# Building a minibinder against an NTF2 family protein

The target is a nuclear transport factor 2 family protein from *Streptomyces*.

Target sequence: MAEKTVQERNKEVVREFVNTLLNDRNPEKASELMGNRYVQHVHGVPDGREAFLKDIHDHFLDAFPNARLEVKRLIAEDDLVVCQAHIVLNAADPNDRGLASFDMFRLEDGGIVEHWVAAQPIPDTDPVNSNTPF

Starting minibinder: SDDDEERKRQGFEFLITFLLGQLGMSPETIPEGDPDEARAAEDFIRQARRADKVKEILRLFSEFRAKIRAARAERARRQ

The structures and binding calls below all come from computer prediction, not from measurement.

## 1. R7K + E63K

The first variant carried two mutations, R7K in helix 1 and E63K in helix 4 of the binder. It was a better predicted binder than the starting design, and both mutations were carried forward. The start had not been placed reliably on the target, so there were no old contacts to compare. In the new model, binder K7 lay against target D62, while K63 had no lasting contact with the target. The opposite charges of K7 and D62 probably suited each other, but this variant alone could not divide the credit.

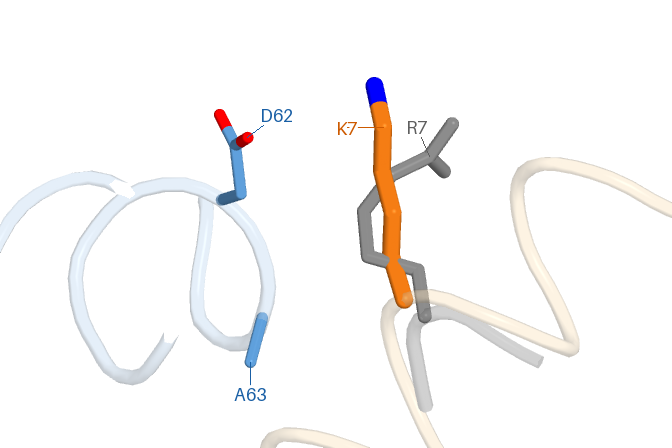
R7K beside target residues D62 and A63, with the old side chain in gray, the new one in orange and the target in blue. Here and below, any dashes link polar atoms that lie close in one sampled model; the discussion ignores those that don't recur across predictions.

## 2. G11A + F14L

Two helix 1 positions changed together here, G11A and F14L. The variant ranked far lower in the predictions, so the working design kept G11 and F14. Before the change, G11 sat close to target H59, A63 and F64 with only slight contact, and the ring of F14 rested on target H59. Afterward the binder could not be placed dependably. Leucine is nonpolar like phenylalanine but has no aromatic ring to set against H59, which may have mattered. The pair left the effect of G11A open.

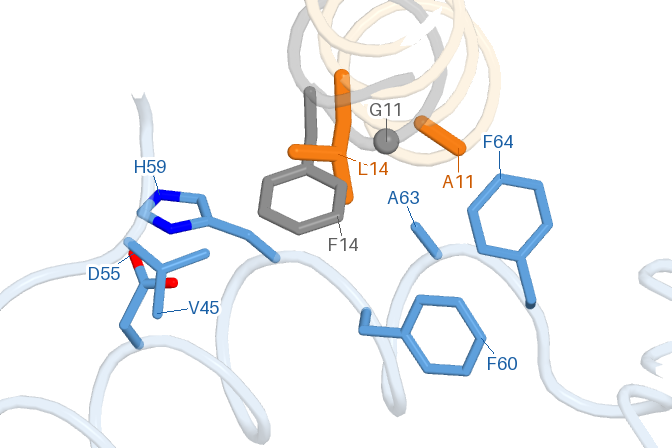
F14L and G11A near target residues V45, D55, H59, F60, A63 and F64.

## 3. K7R

K7R returned position 7 to its starting residue while leaving K63 in place. The result was a poorer predicted binder, and K7 stayed. The lysine had lain against target D62; with arginine, the model no longer gave a trustworthy position. This comparison suggests that R7K contributed to the gain in the first variant. Since arginine is also positively charged, charge alone does not explain the preference, and the contacts do not reveal what does.

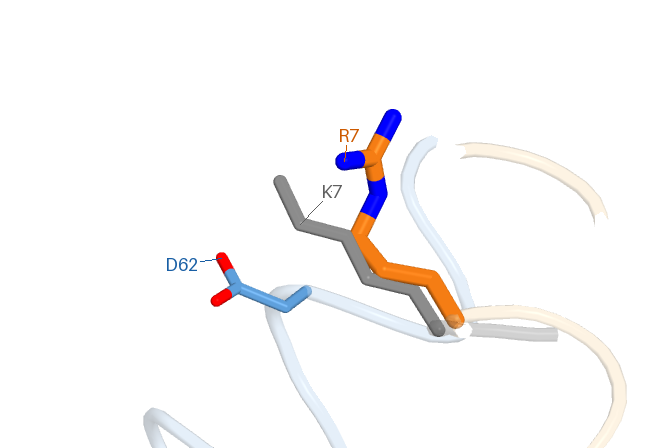
K7R beside target residue D62.

## 4. F14L

F14L was now tried by itself in helix 1. It ranked far lower than the working design in the predictions and was not kept. F14 had packed against target H59, and the leucine variant again lacked a reliable placement. The single mutation was therefore enough to produce a very large predicted loss, as the earlier pair had done. The likely reason is the missing aromatic ring, since leucine kept the nonpolar character but not the flat face. G11A remained unjudged.

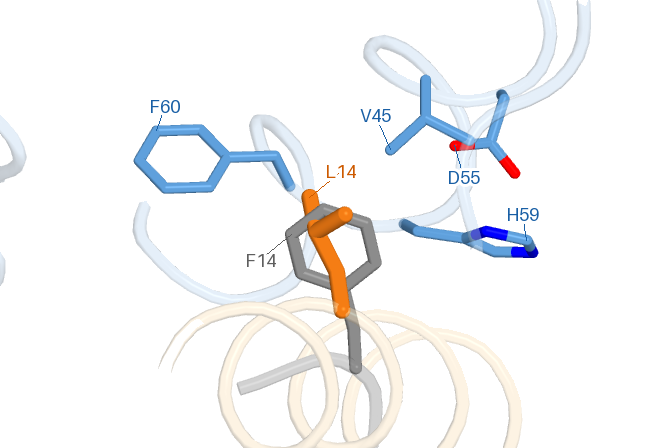
F14L near target residues V45, D55, H59 and F60.

## 5. V54P

V54P changed a helix 4 residue that faced target F64 and L89. The variant was a far better predicted binder, and P54 entered the working design. Proline covered the same two target residues as valine had, which fits a nonpolar side chain on a nonpolar patch. New contacts appeared around it: binder L15 met target F64, K55 met D96, and L58 met L99. These additions may account for part of the gain, though the contacts do not show why proline brought them about.

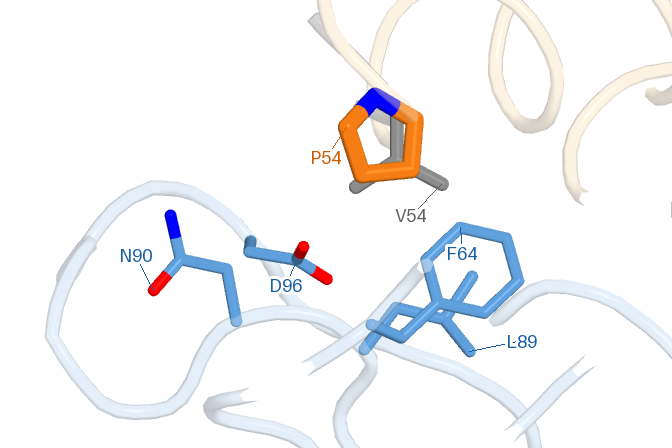
V54P near target residues F64, L89, N90 and D96.

## 6. F12Y + G21S

This variant joined two helix 1 mutations, F12Y and G21S. Its predicted binding was about level with that of the working design, which was left unchanged. Y12 still packed on target F64, as F12 had, and S21 stayed as lightly placed against target H43 as G21 had been. Elsewhere, binder F14 lost its contact with target F60. Tyrosine keeps an aromatic ring, which probably explains why the contact with F64 survived the added hydroxyl group.

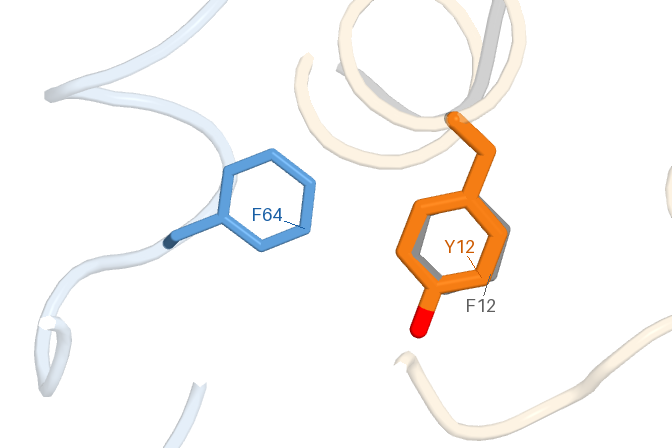
F12Y beside target residue F64.

## 7. G11L + K55R

The next pair placed G11L in helix 1 and K55R in helix 4. It was a far poorer predicted binder, and neither mutation was kept. G11 had only grazed target H59, A63 and F64. K55 had packed on target D93, N95 and D96 and formed a salt bridge with D93. None of this could be traced in the variant, whose placement was unreliable. Arginine would have kept the positive charge, so a bulky leucine in the narrow space at position 11 is one plausible cause, but the two were not separated.

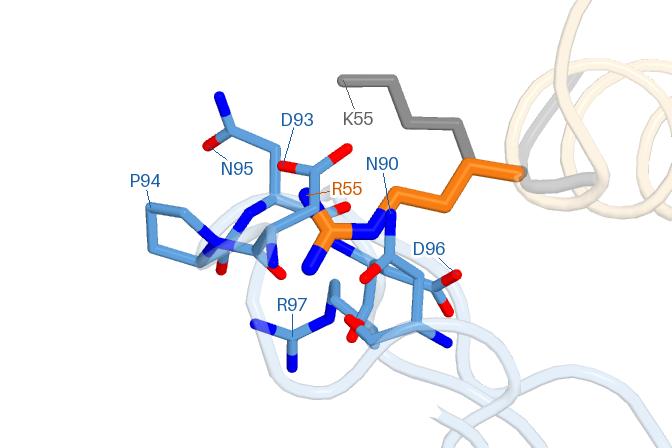
K55R laid onto the earlier design's pose, near target residues N90, D93, P94, N95, D96 and R97.

## 8. P54G + R59P

Both mutations in this variant, P54G and R59P, fell in helix 4. The pair ranked far lower in the predictions, and P54 and R59 were retained. P54 had covered target F64 and L89, and R59 had formed a salt bridge with target D124. The variant had no dependable pose. Glycine offers no side chain to cover a nonpolar patch, and proline cannot carry arginine's charge, so either change could have contributed.

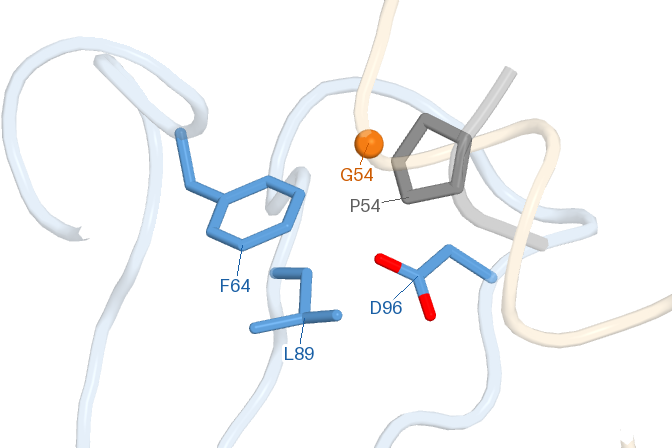
P54G near target residues F64, L89 and D96.

## 9. L15E

L15E put a charged residue in the middle of helix 1's target-facing side. Predicted binding was far poorer, and L15 remained. The leucine had packed against target F64 and L89, both nonpolar. With glutamate, the model no longer held the binder in a reliable position. A negative charge is poorly matched to a nonpolar surface, which probably explains the loss. Because the mutation was made alone, the effect belongs to position 15.

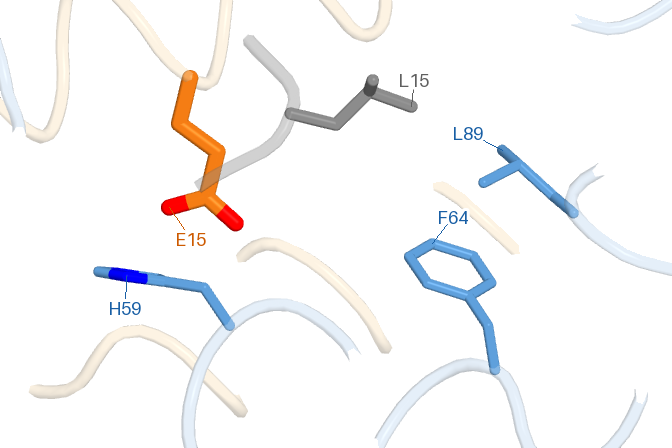
L15E near target residues H59, F64 and L89.

## 10. L19Y + Q22I

Farther along helix 1, L19Y and Q22I were combined. This was a far poorer predicted binder, and the working design did not change. L19 had packed on target P121. Q22 had rested on target A118 while its side chain hydrogen-bonded to the backbone of A119. The variant's own contacts could not be read with confidence. Isoleucine has no polar group to replace that hydrogen bond, a likely cost, though L19Y may have done harm as well.

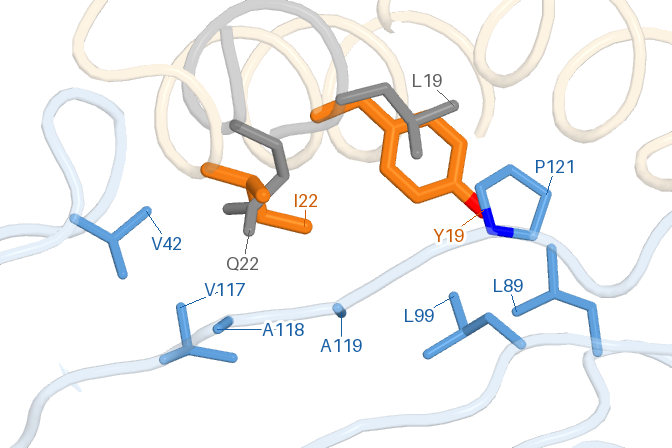
Q22I and L19Y near target residues V42, L89, L99, V117, A118, A119 and P121.

## 11. L15V + L58Q

L15V in helix 1 was paired with L58Q in helix 4. The variant ranked far lower in the predictions, and both leucines stayed. L15 had packed on target F64 and L89; L58 had covered L89, G98, L99 and P121. Neither set of contacts was reliably modelled after the change. Glutamine is polar where L58 had met a largely nonpolar surface, and valine is smaller than leucine, so both mutations are suspects and neither can be blamed alone.

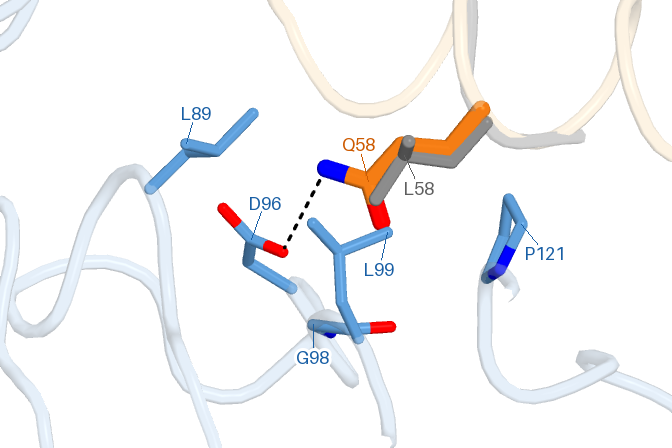
L58Q near target residues L89, D96, G98, L99 and P121.

## 12. K7E + F12W

Two more helix 1 mutations, K7E and F12W, were tested together. They gave a poorer predicted binder, and K7 and F12 were kept. W12 still packed on target F64, as F12 had. At position 7, however, the lysine that had lain against target D62 was replaced by a glutamate near the same acid. Repulsion between the two negative charges is the likelier reason for the loss, although F12W was never tried separately.

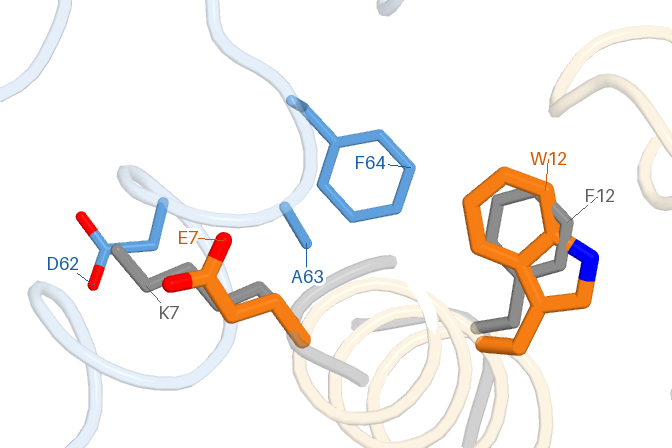
K7E and F12W near target residues D62, A63 and F64.

## 13. L15F + G21R

L15F and G21R both added bulk to helix 1. The variant was a far poorer predicted binder, so L15 and G21 remained. Locally, contacts increased: F15 packed on target L99 as well as F64 and L89, and R21 packed on target H43 and hydrogen-bonded to it. Yet binder F14 lost its contact with target F60, and L58 lost L99. The larger side chains may have disturbed their neighbors, but the contacts do not fully explain so large a drop.

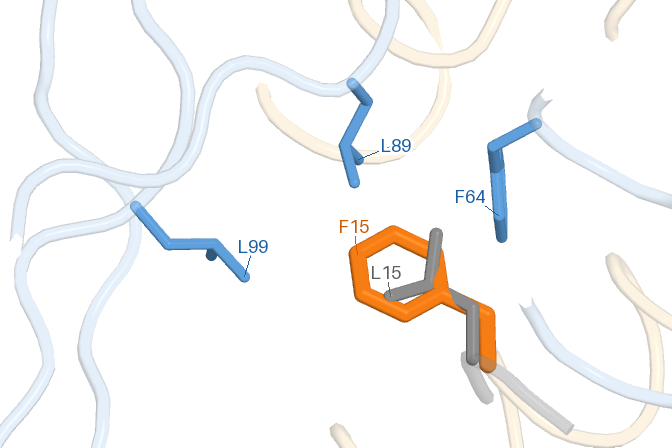
L15F near target residues F64, L89 and L99.

## 14. Q10R + F14W

This helix 1 pair consisted of Q10R and F14W. It was a better predicted binder, and both mutations joined the working design. Q10 had only brushed target D58 and H59; R10 packed on H59 and formed a salt bridge with D62. F14 had packed on target V45, I56, H59 and F60. W14 kept all of these except I56 and gained a hydrogen bond to D55. The added charge pairing and the larger aromatic side chain probably both suited this area, but their shares of the gain were not separated.

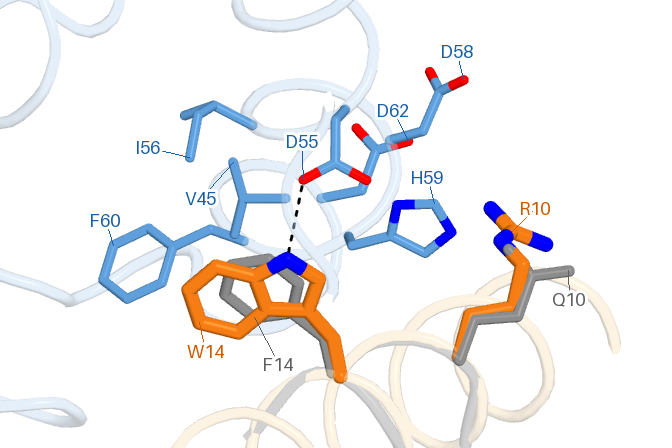
F14W and Q10R near target residues V45, D55, I56, D58, H59, F60 and D62.

## 15. K55S

K55S shortened a helix 4 side chain and removed its charge. Predicted binding was essentially unchanged, and the working design kept K55. The lysine had packed on target D93, N95 and D96 and formed a salt bridge with D93. Serine hydrogen-bonded to D93 and still packed on D96, while binder Q22 lost its packing on target A118. The new polar contact may have made up for the lost salt bridge.

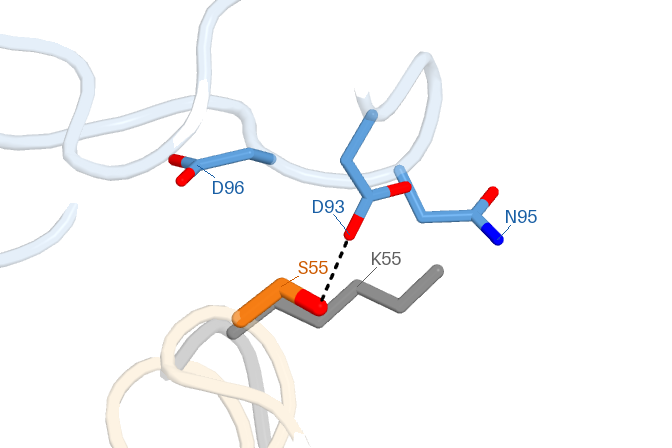
K55S near target residues D93, N95 and D96.

## 16. M25L + S26D

M25L and S26D lay in the loop after helix 1. The variant was on a par with the working design in predicted binding, and neither mutation was adopted. M25 and S26 had each made slight contact with target H43. L25 did the same, whereas D26 packed on H43 and formed a hydrogen bond to it. That extra contact brought no clear predicted benefit, perhaps because this loop contributes little.

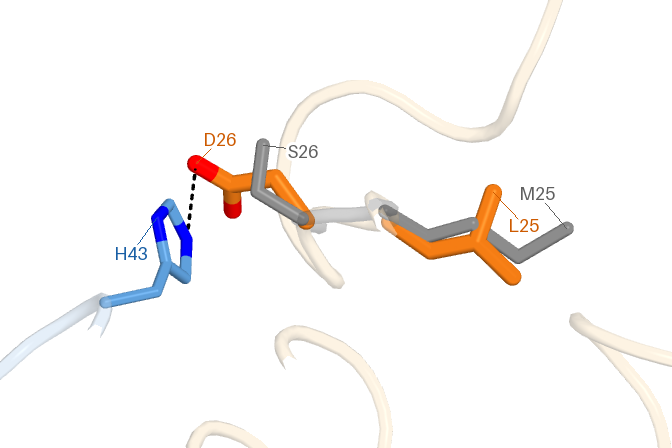
S26D and M25L beside target residue H43.

## 17. R65V

R65V replaced a charged helix 4 residue with a nonpolar one. The predictions showed no real difference, and R65 stayed. The arginine had hydrogen-bonded to target Q120; valine made no lasting contact there, and binder Q22 again lost its packing on target A118. The hydrogen bond from position 65 therefore appears to have added little to the predicted binding.

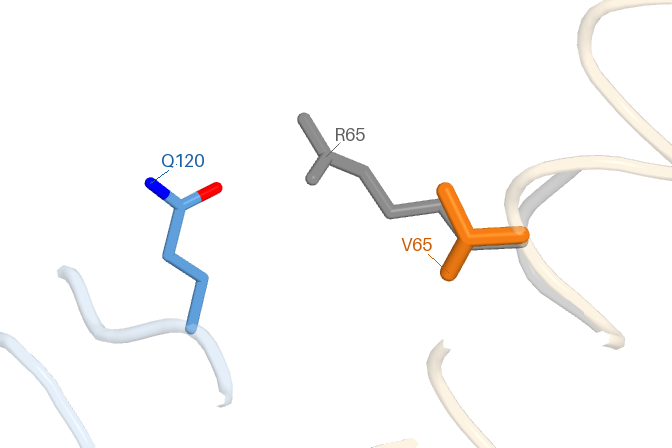
R65V beside target residue Q120.

## 18. G11L + Q22Y

The last variant joined G11L and Q22Y in helix 1. It ranked far lower in the predictions, and the working design stood. G11 had just touched target H59, A63 and F64, while Q22 had packed on A118 and used its side chain to hydrogen-bond to the backbone of A119. The variant could not be placed reliably. Both replacements are much larger than the originals, so crowding is a reasonable inference, but the pair does not show where it occurred.

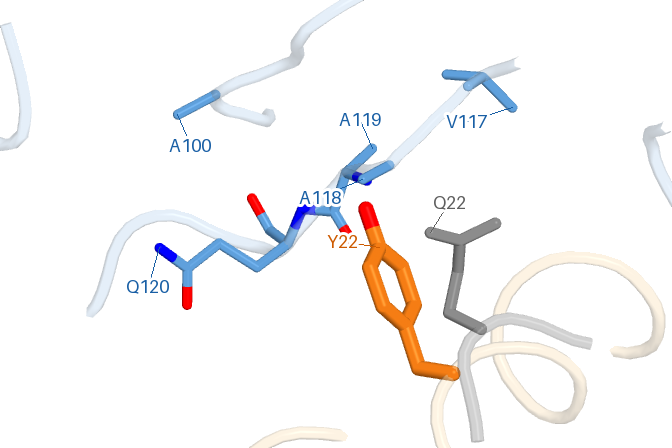
Q22Y laid onto the earlier design's pose, near target residues A100, V117, A118, A119 and Q120.

## The final design

The best design overall was the one reached with Q10R + F14W. It carried R7K, Q10R, F14W, V54P and E63K, and was a far better predicted binder than the start.

Final minibinder: SDDDEEKKRRGFEWLITFLLGQLGMSPETIPEGDPDEARAAEDFIRQARRADKPKEILRLFSKFRAKIRAARAERARRQ

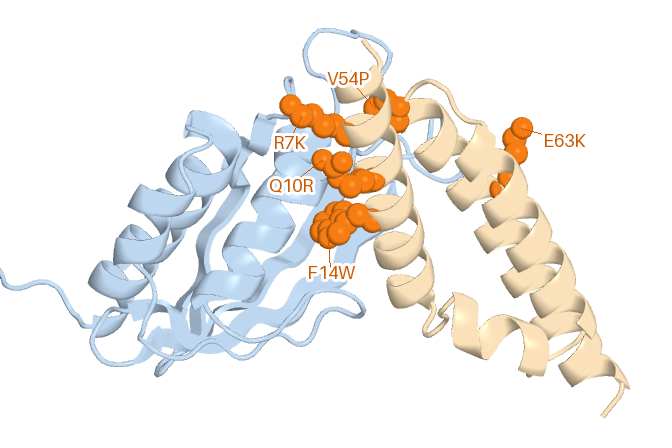
The whole final complex, with the target in pale blue, the binder in pale orange and the side chains that differ from the start as orange spheres.

## What this target wants from a binder

The predictions favor two binder helices with a nonpolar center and selected charges at the edge. In helix 1, L15 covers target F64 and L89. Glutamate there was costly by itself; valine and phenylalanine also failed, but only in pairs. Position 14 needs an aromatic side chain near V45, H59 and F60: leucine alone was very damaging, while tryptophan arrived in a successful pair. Position 12 also suits an aromatic ring against F64.

Near target D62, the predictions favor lysine at position 7, with arginine poorer and glutamate part of a losing pair. Arginine at position 10 looks promising, though it was tested only alongside F14W. Farther along, L19 meets P121 and Q22 meets A118 and A119; changes to them failed only in pairs, so keeping them is the cautious choice. F18, packed on V42, V117 and A119, was never varied.

In helix 4, P54 was strongly favored over valine against F64 and L89. L58 should probably stay nonpolar against L89, G98, L99 and P121, while F61, also on P121, was untested. Positions 55 and 65 tolerated loss of charge, so their polar contacts seem less critical.

Above all, avoid placing acids against the nonpolar patch or beside D62. Be wary of bulk at position 11, where leucine appeared in two failed pairs, though never alone. Finally, do not simply count contacts: L15F + G21R gained several and still ranked far lower in the predictions.